The target is a bacterial GTP-binding protein, or possibly one domain of it. The site in question is a mostly helical surface, and the binder is a nanobody, numbered sequentially along its chain.

Target sequence: MFGESHDLLHEFPEHKERIHQLKMENHHFARLFTQYDELEHEIHRIQQGIETPSDETVENLKKQRLYLKDQLLAMINQH

Starting nanobody: DVQLQASGGGSVQAGGSLRLSCVASQNVFDGGTAGWYRQVPGSQRERVALIILDVTLYAGSVEGRFTISRDNAKNSIYLQMNNLKPEDSAVYYCRAMPDEAYWGQGTQVTVSS

Every structure and outcome here comes from computation, not measurement. Each variant edits the current lead, the best design so far, and is compared with it.

## Variant 1

Q: Does editing the nanobody's CDR2, I to R at position 52 and V to I at position 55, damage binding? The starting design has no reliable pose, so neither residue has known contacts.

A: It does; predicted binding suffers. The variant also lacks a reliable pose, so contacts cannot say why.

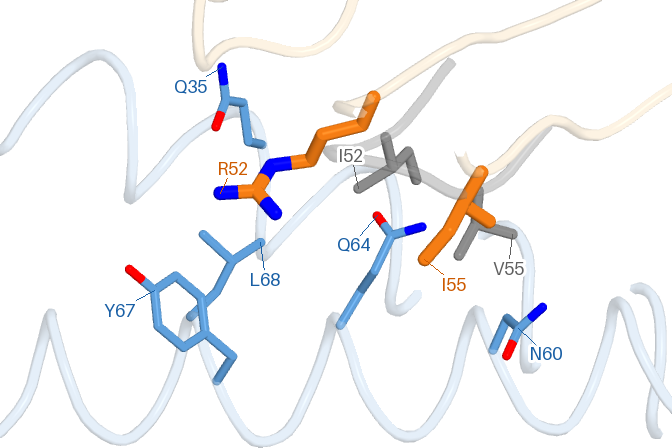
I to R at 52 and V to I at 55 near target Q35, N60 and Q64, with the old binder laid onto the new pose (old side chains gray, new orange, target blue). Throughout, dashed lines are the polar contacts of just the one model drawn; a bond that most other predictions lack is treated as absent in the text.

## Variant 2

Q: True or false: I to L at position 52 boosts affinity?

A: False; predicted affinity stays about level. The pose remains uncertain, and the similarity of these hydrophobic isomers may explain the tie. The starting design stays.

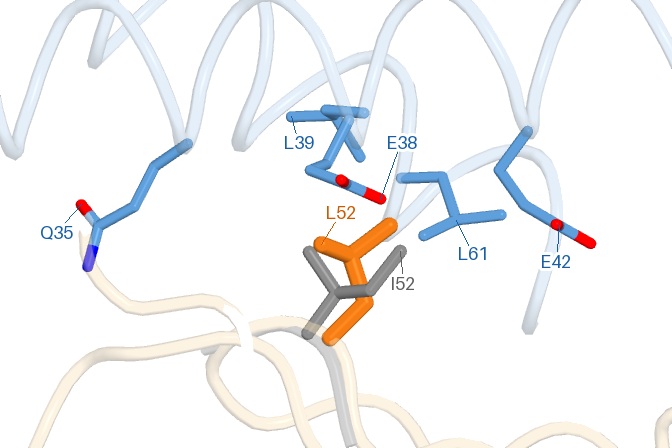
I to L at 52, with target E38, L39 and E42.

## Variant 3

Q: How does affinity respond to G to Y at position 31, in CDR1?

A: Predicted affinity holds roughly steady. The added ring brings no dependable pose, and the edit is dropped.

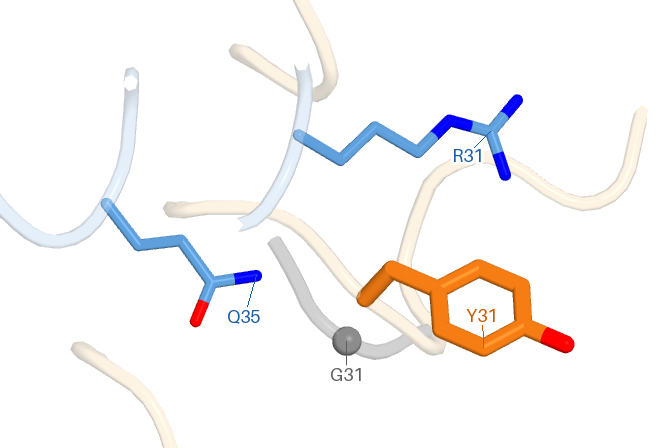
G to Y at 31, with target R31 and Q35.

## Variant 4

Q: Does I to N at position 52, with D to S at position 99 in CDR3, improve, impair or maintain binding?

A: It likely impairs predicted binding. One edit removes hydrophobic surface and the other a charge, but their effects cannot be separated.

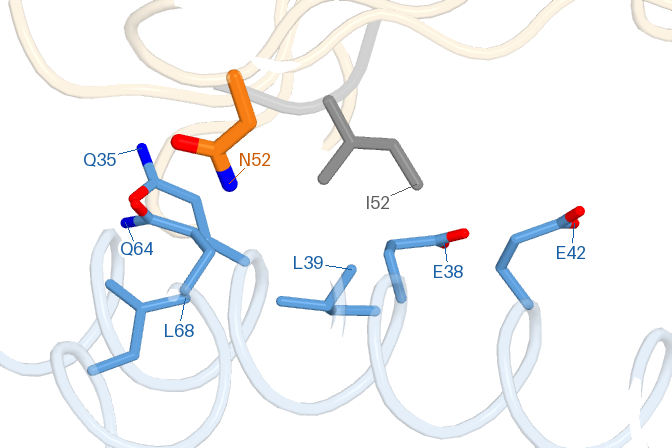
I to N at 52, with target Q35, E38 and L39.

## Variant 5

Q: Does G to Y at position 31, with I to R at position 52, damage binding?

A: It does; computed binding suffers, and the pose is still unresolved. Since the tyrosine alone is about neutral, suspicion falls on the charged arginine.

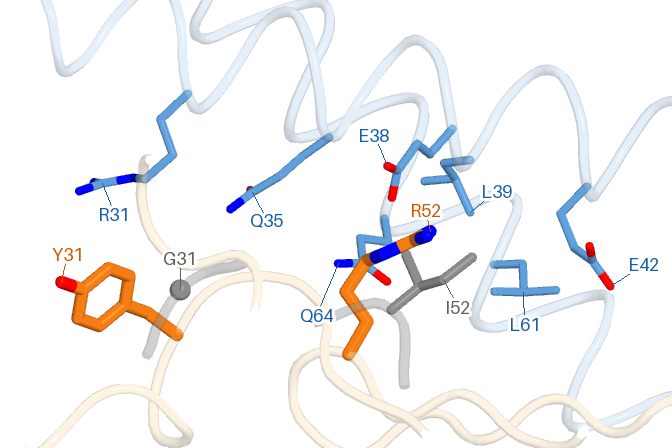
G to Y at 31 and I to R at 52, with target R31, E38 and L39.

## Variant 6

Q: True or false: G to W at position 31, with I to N at position 52, boosts affinity?

A: False; predicted affinity goes down, again without a trustworthy pose. Every variant so far with a polar or charged residue at 52 loses, though each carries a second edit.

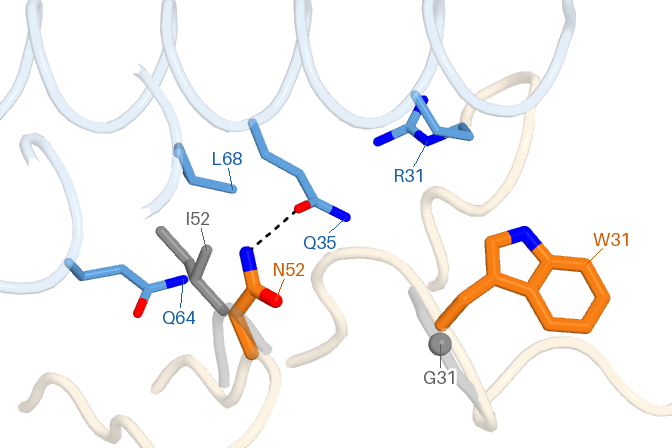
G to W at 31 and I to N at 52 near target R31 and Q35, with the old binder laid onto the new pose.

## Variant 7

Q: How does affinity respond to L to M at position 53 and V to I at position 55, two CDR2 residues without established contacts?

A: Predicted affinity rises, and a credible pose emerges. M53 rests against the target's Q35, Q64 and L68, and I55 against its N60, L61 and Q64. Longer hydrophobic side chains plausibly reach these leucines better, though neither edit can claim the credit alone. This becomes the current lead.

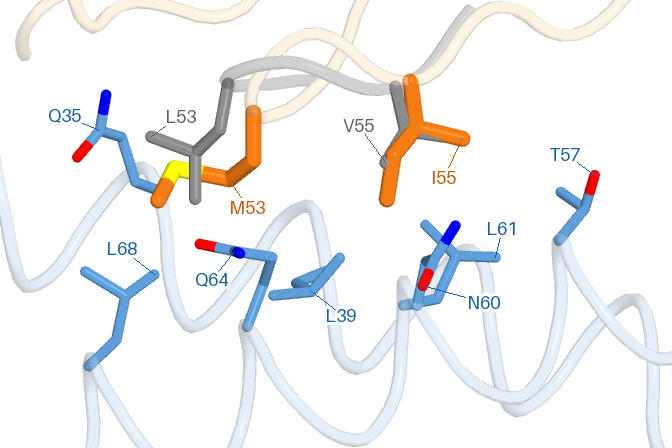
L to M at 53 and V to I at 55, with target L61, Q64 and L68.

## Variant 8

Q: Does M to Q at position 53, with I to D at position 55, improve, impair or maintain binding? These residues cover the target's patch around L61, Q64 and L68.

A: It likely impairs predicted binding severely, and the pose becomes unreliable. An amide and an acid probably make poor partners for the target's leucines.

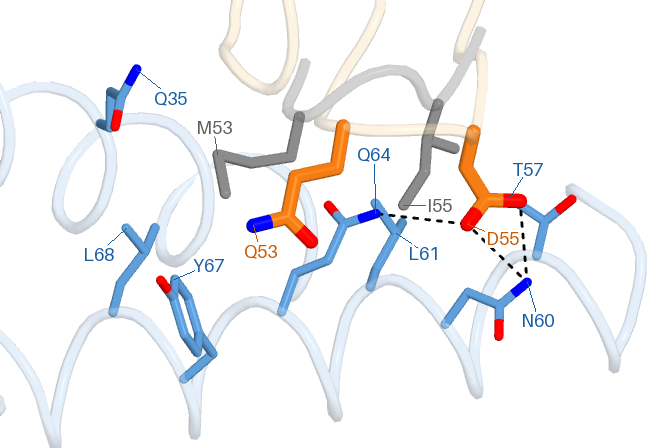
M to Q at 53 and I to D at 55, with target L61, Q64 and L68.

## Variant 9

Q: Does P to Y at position 98, in CDR3, damage binding? The proline only grazes the target's A30, R31 and T34.

A: It doesn't; predicted binding improves greatly, giving a new current lead. Y98 lies against the target's R31 and makes a backbone hydrogen bond with its Q35. The ring offers a broad face for arginine, and replacing proline frees a backbone NH; either may help.

CDR1 adjusts too. The binder's G31 moves its backbone hydrogen bond from the target's Q35 to R31, while the binder's T33 gives up packing against E38 and gains two hydrogen bonds to Q35.

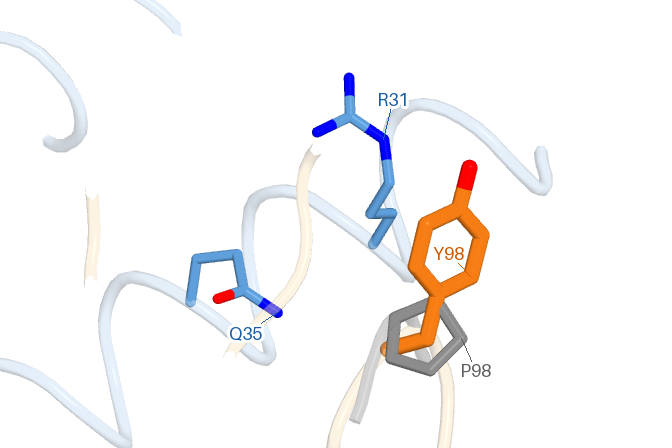
P to Y at 98, with target R31 and Q35.

## Variant 10

Q: True or false: G to L at position 32, in CDR1, boosts affinity? The glycine just brushes the target's Q35.

A: False; predicted affinity goes down. L32 presses against the target's Q35 and T33 regains contact with its E38, but the binder's G31 and Y98 lose their backbone hydrogen bonds. A side chain here seems to disturb its neighbours.

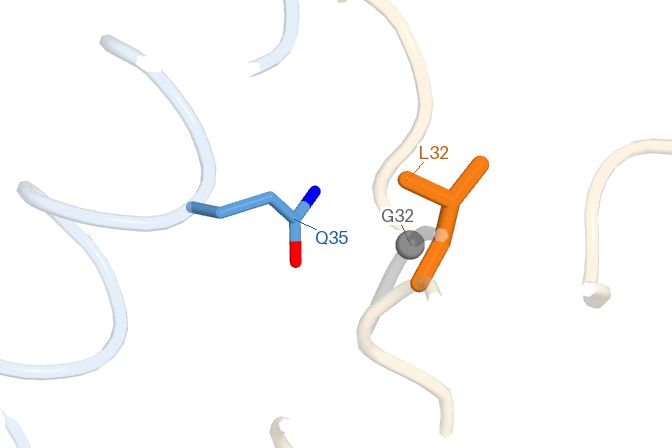
G to L at 32, with target Q35.

## Variant 11

Q: How does affinity respond to I to V at position 52 and L to A at position 57? I52 sits against the target's E38 and L39, and L57 against its E42 and P53.

A: Predicted affinity falls sharply, and no reliable pose remains. Both edits shorten hydrophobic side chains, probably leaving gaps under CDR2.

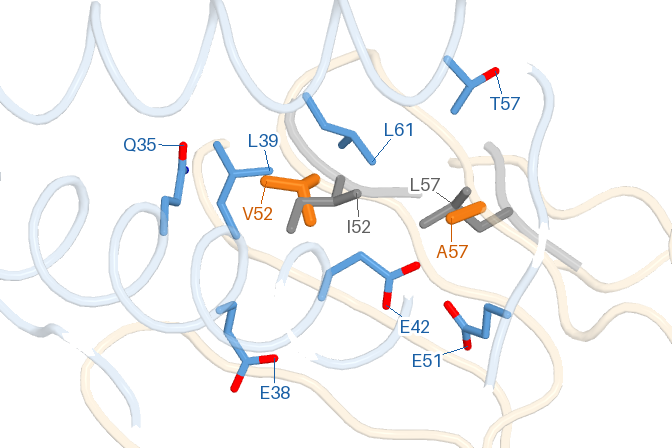
I to V at 52 and L to A at 57, with target E38, L39 and E42.

## Variant 12

Q: Does T to I at position 33, with L to A at position 57, improve, impair or maintain binding? T33 hydrogen-bonds twice to the target's Q35, and L57 touches its E42 and P53.

A: It likely impairs predicted binding heavily, leaving the pose uncertain. Isoleucine lacks threonine's hydroxyl, and alanine lacks leucine's reach. Both variants with A57 fare badly, which implicates it without isolating it.

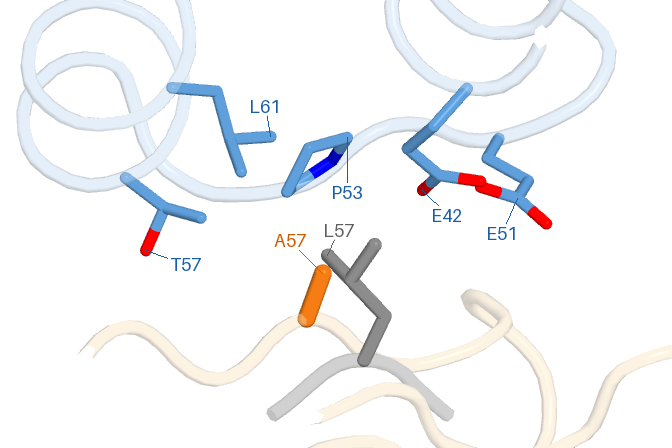
L to A at 57, with target E42, E51 and P53.

## Variant 13

Q: Does G to E at position 31 damage binding? The glycine's backbone hydrogen-bonds to the target's R31.

A: It does; modelled binding suffers. E31 only skims the target's R31 and Q35, losing the hydrogen bond without forming a salt bridge. An opposite charge nearby apparently cannot replace that backbone contact.

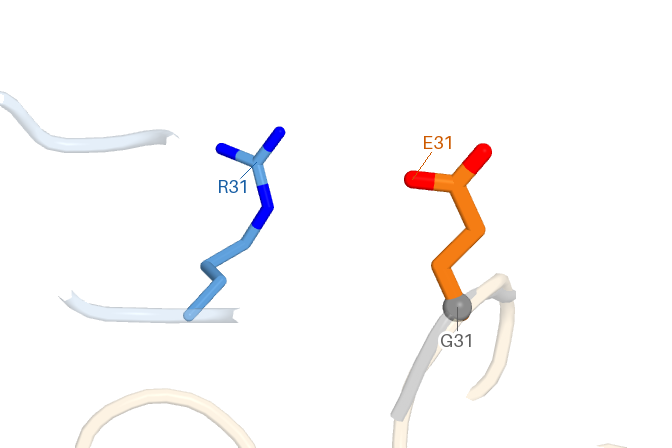
G to E at 31, with target R31.

## Variant 14

Q: True or false: M to A at position 97, in CDR3, boosts affinity? The methionine contacts the target's T34 and E38 and makes a backbone hydrogen bond with its Q35.

A: True; predicted affinity goes up, and this becomes the current lead. A97 gives up T34 but keeps the other two contacts. The binder's T33 now meets the target's E38, and its D99 the target's A30. Less bulk may let both loops settle closer.

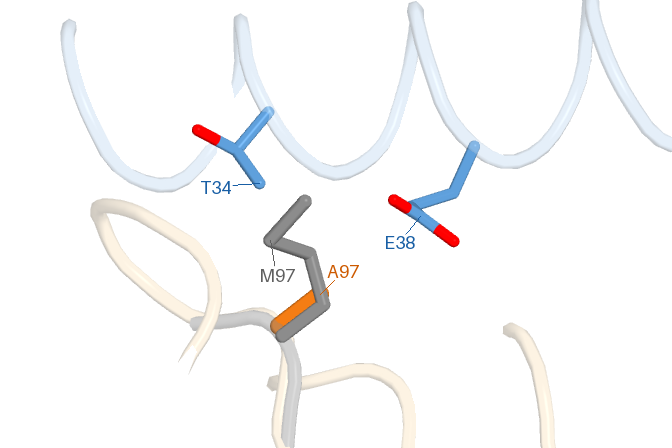
M to A at 97, with target T34 and E38.

## Variant 15

Q: How does affinity respond to G to Q at position 32, where glycine lightly touches the target's Q35?

A: Predicted affinity falls steeply. Q32 leans on the target's R31, and the binder's G31 shifts its backbone bond from R31 to Q35. The binder's T33 trades both hydrogen bonds to Q35 for one to E38. As with leucine, a side chain here appears to upset the surrounding network.

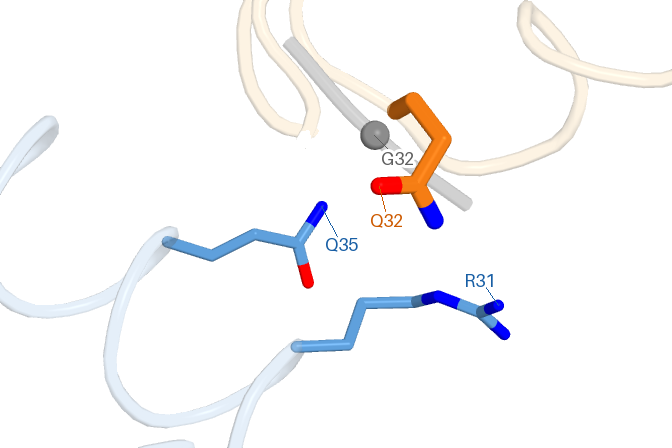
G to Q at 32, with target R31 and Q35.

## Variant 16

Q: Does I to Y at position 52 improve, impair or maintain binding? The isoleucine nestles against the target's E38 and L39.

A: It likely impairs predicted binding greatly. The pose shifts: Y52 touches the target's L39 and Q64, while the binder's M53 loses L39, Q64 and L68. The ring is probably too large for this space.

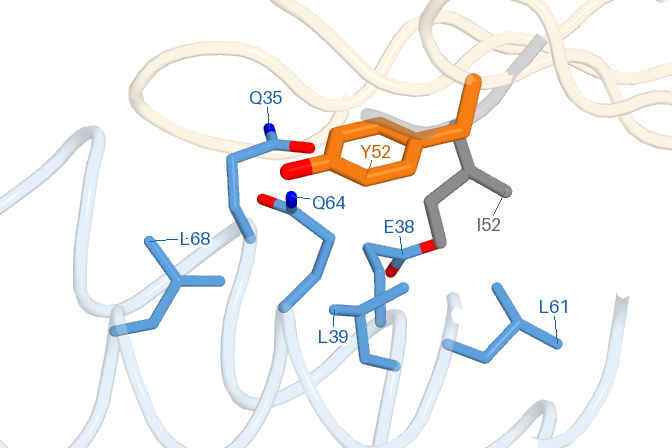
I to Y at 52, with target L39, Q64 and L68.

## What the target wants

The best design is variant 14, carrying L to M at 53, V to I at 55, M to A at 97 and P to Y at 98. Its predicted binding is far better than the start's, with moderate confidence in the interface.

Final nanobody: DVQLQASGGGSVQAGGSLRLSCVASQNVFDGGTAGWYRQVPGSQRERVALIIMDITLYAGSVEGRFTISRDNAKNSIYLQMNNLKPEDSAVYYCRAAYDEAYWGQGTQVTVSS

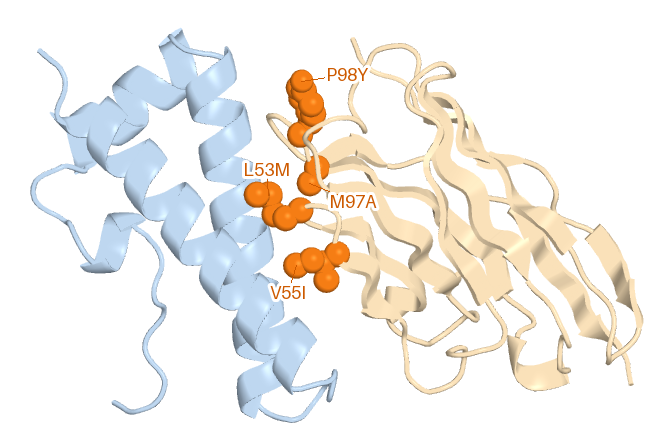
The final complex, with target pale blue, binder pale orange and side chains that differ from the start as orange spheres.

The predictions favor a hydrophobic CDR2: I52 against the target's E38 and L39, M53 against L39, Q64 and L68, I55 against N60 and L61, and L57 against E42 and P53. In CDR3 they favor a small residue at 97 and tyrosine at 98, against the target's R31. In CDR1 they favor glycine at 31 and 32 and threonine at 33, which joins A97 and Y98 in hydrogen-bonding to the target's Q35.

Two binder arginines, never edited, add modelled salt bridges: R95 with the target's E38, and framework R47 with its E42 and E51, despite the target's like-charged R45 nearby.

The predictions disfavor an aromatic ring at 52, added bulk at 32 and an acid at 31. On the weaker evidence of paired edits, they also disfavor polar or shortened side chains at CDR2's hydrophobic positions.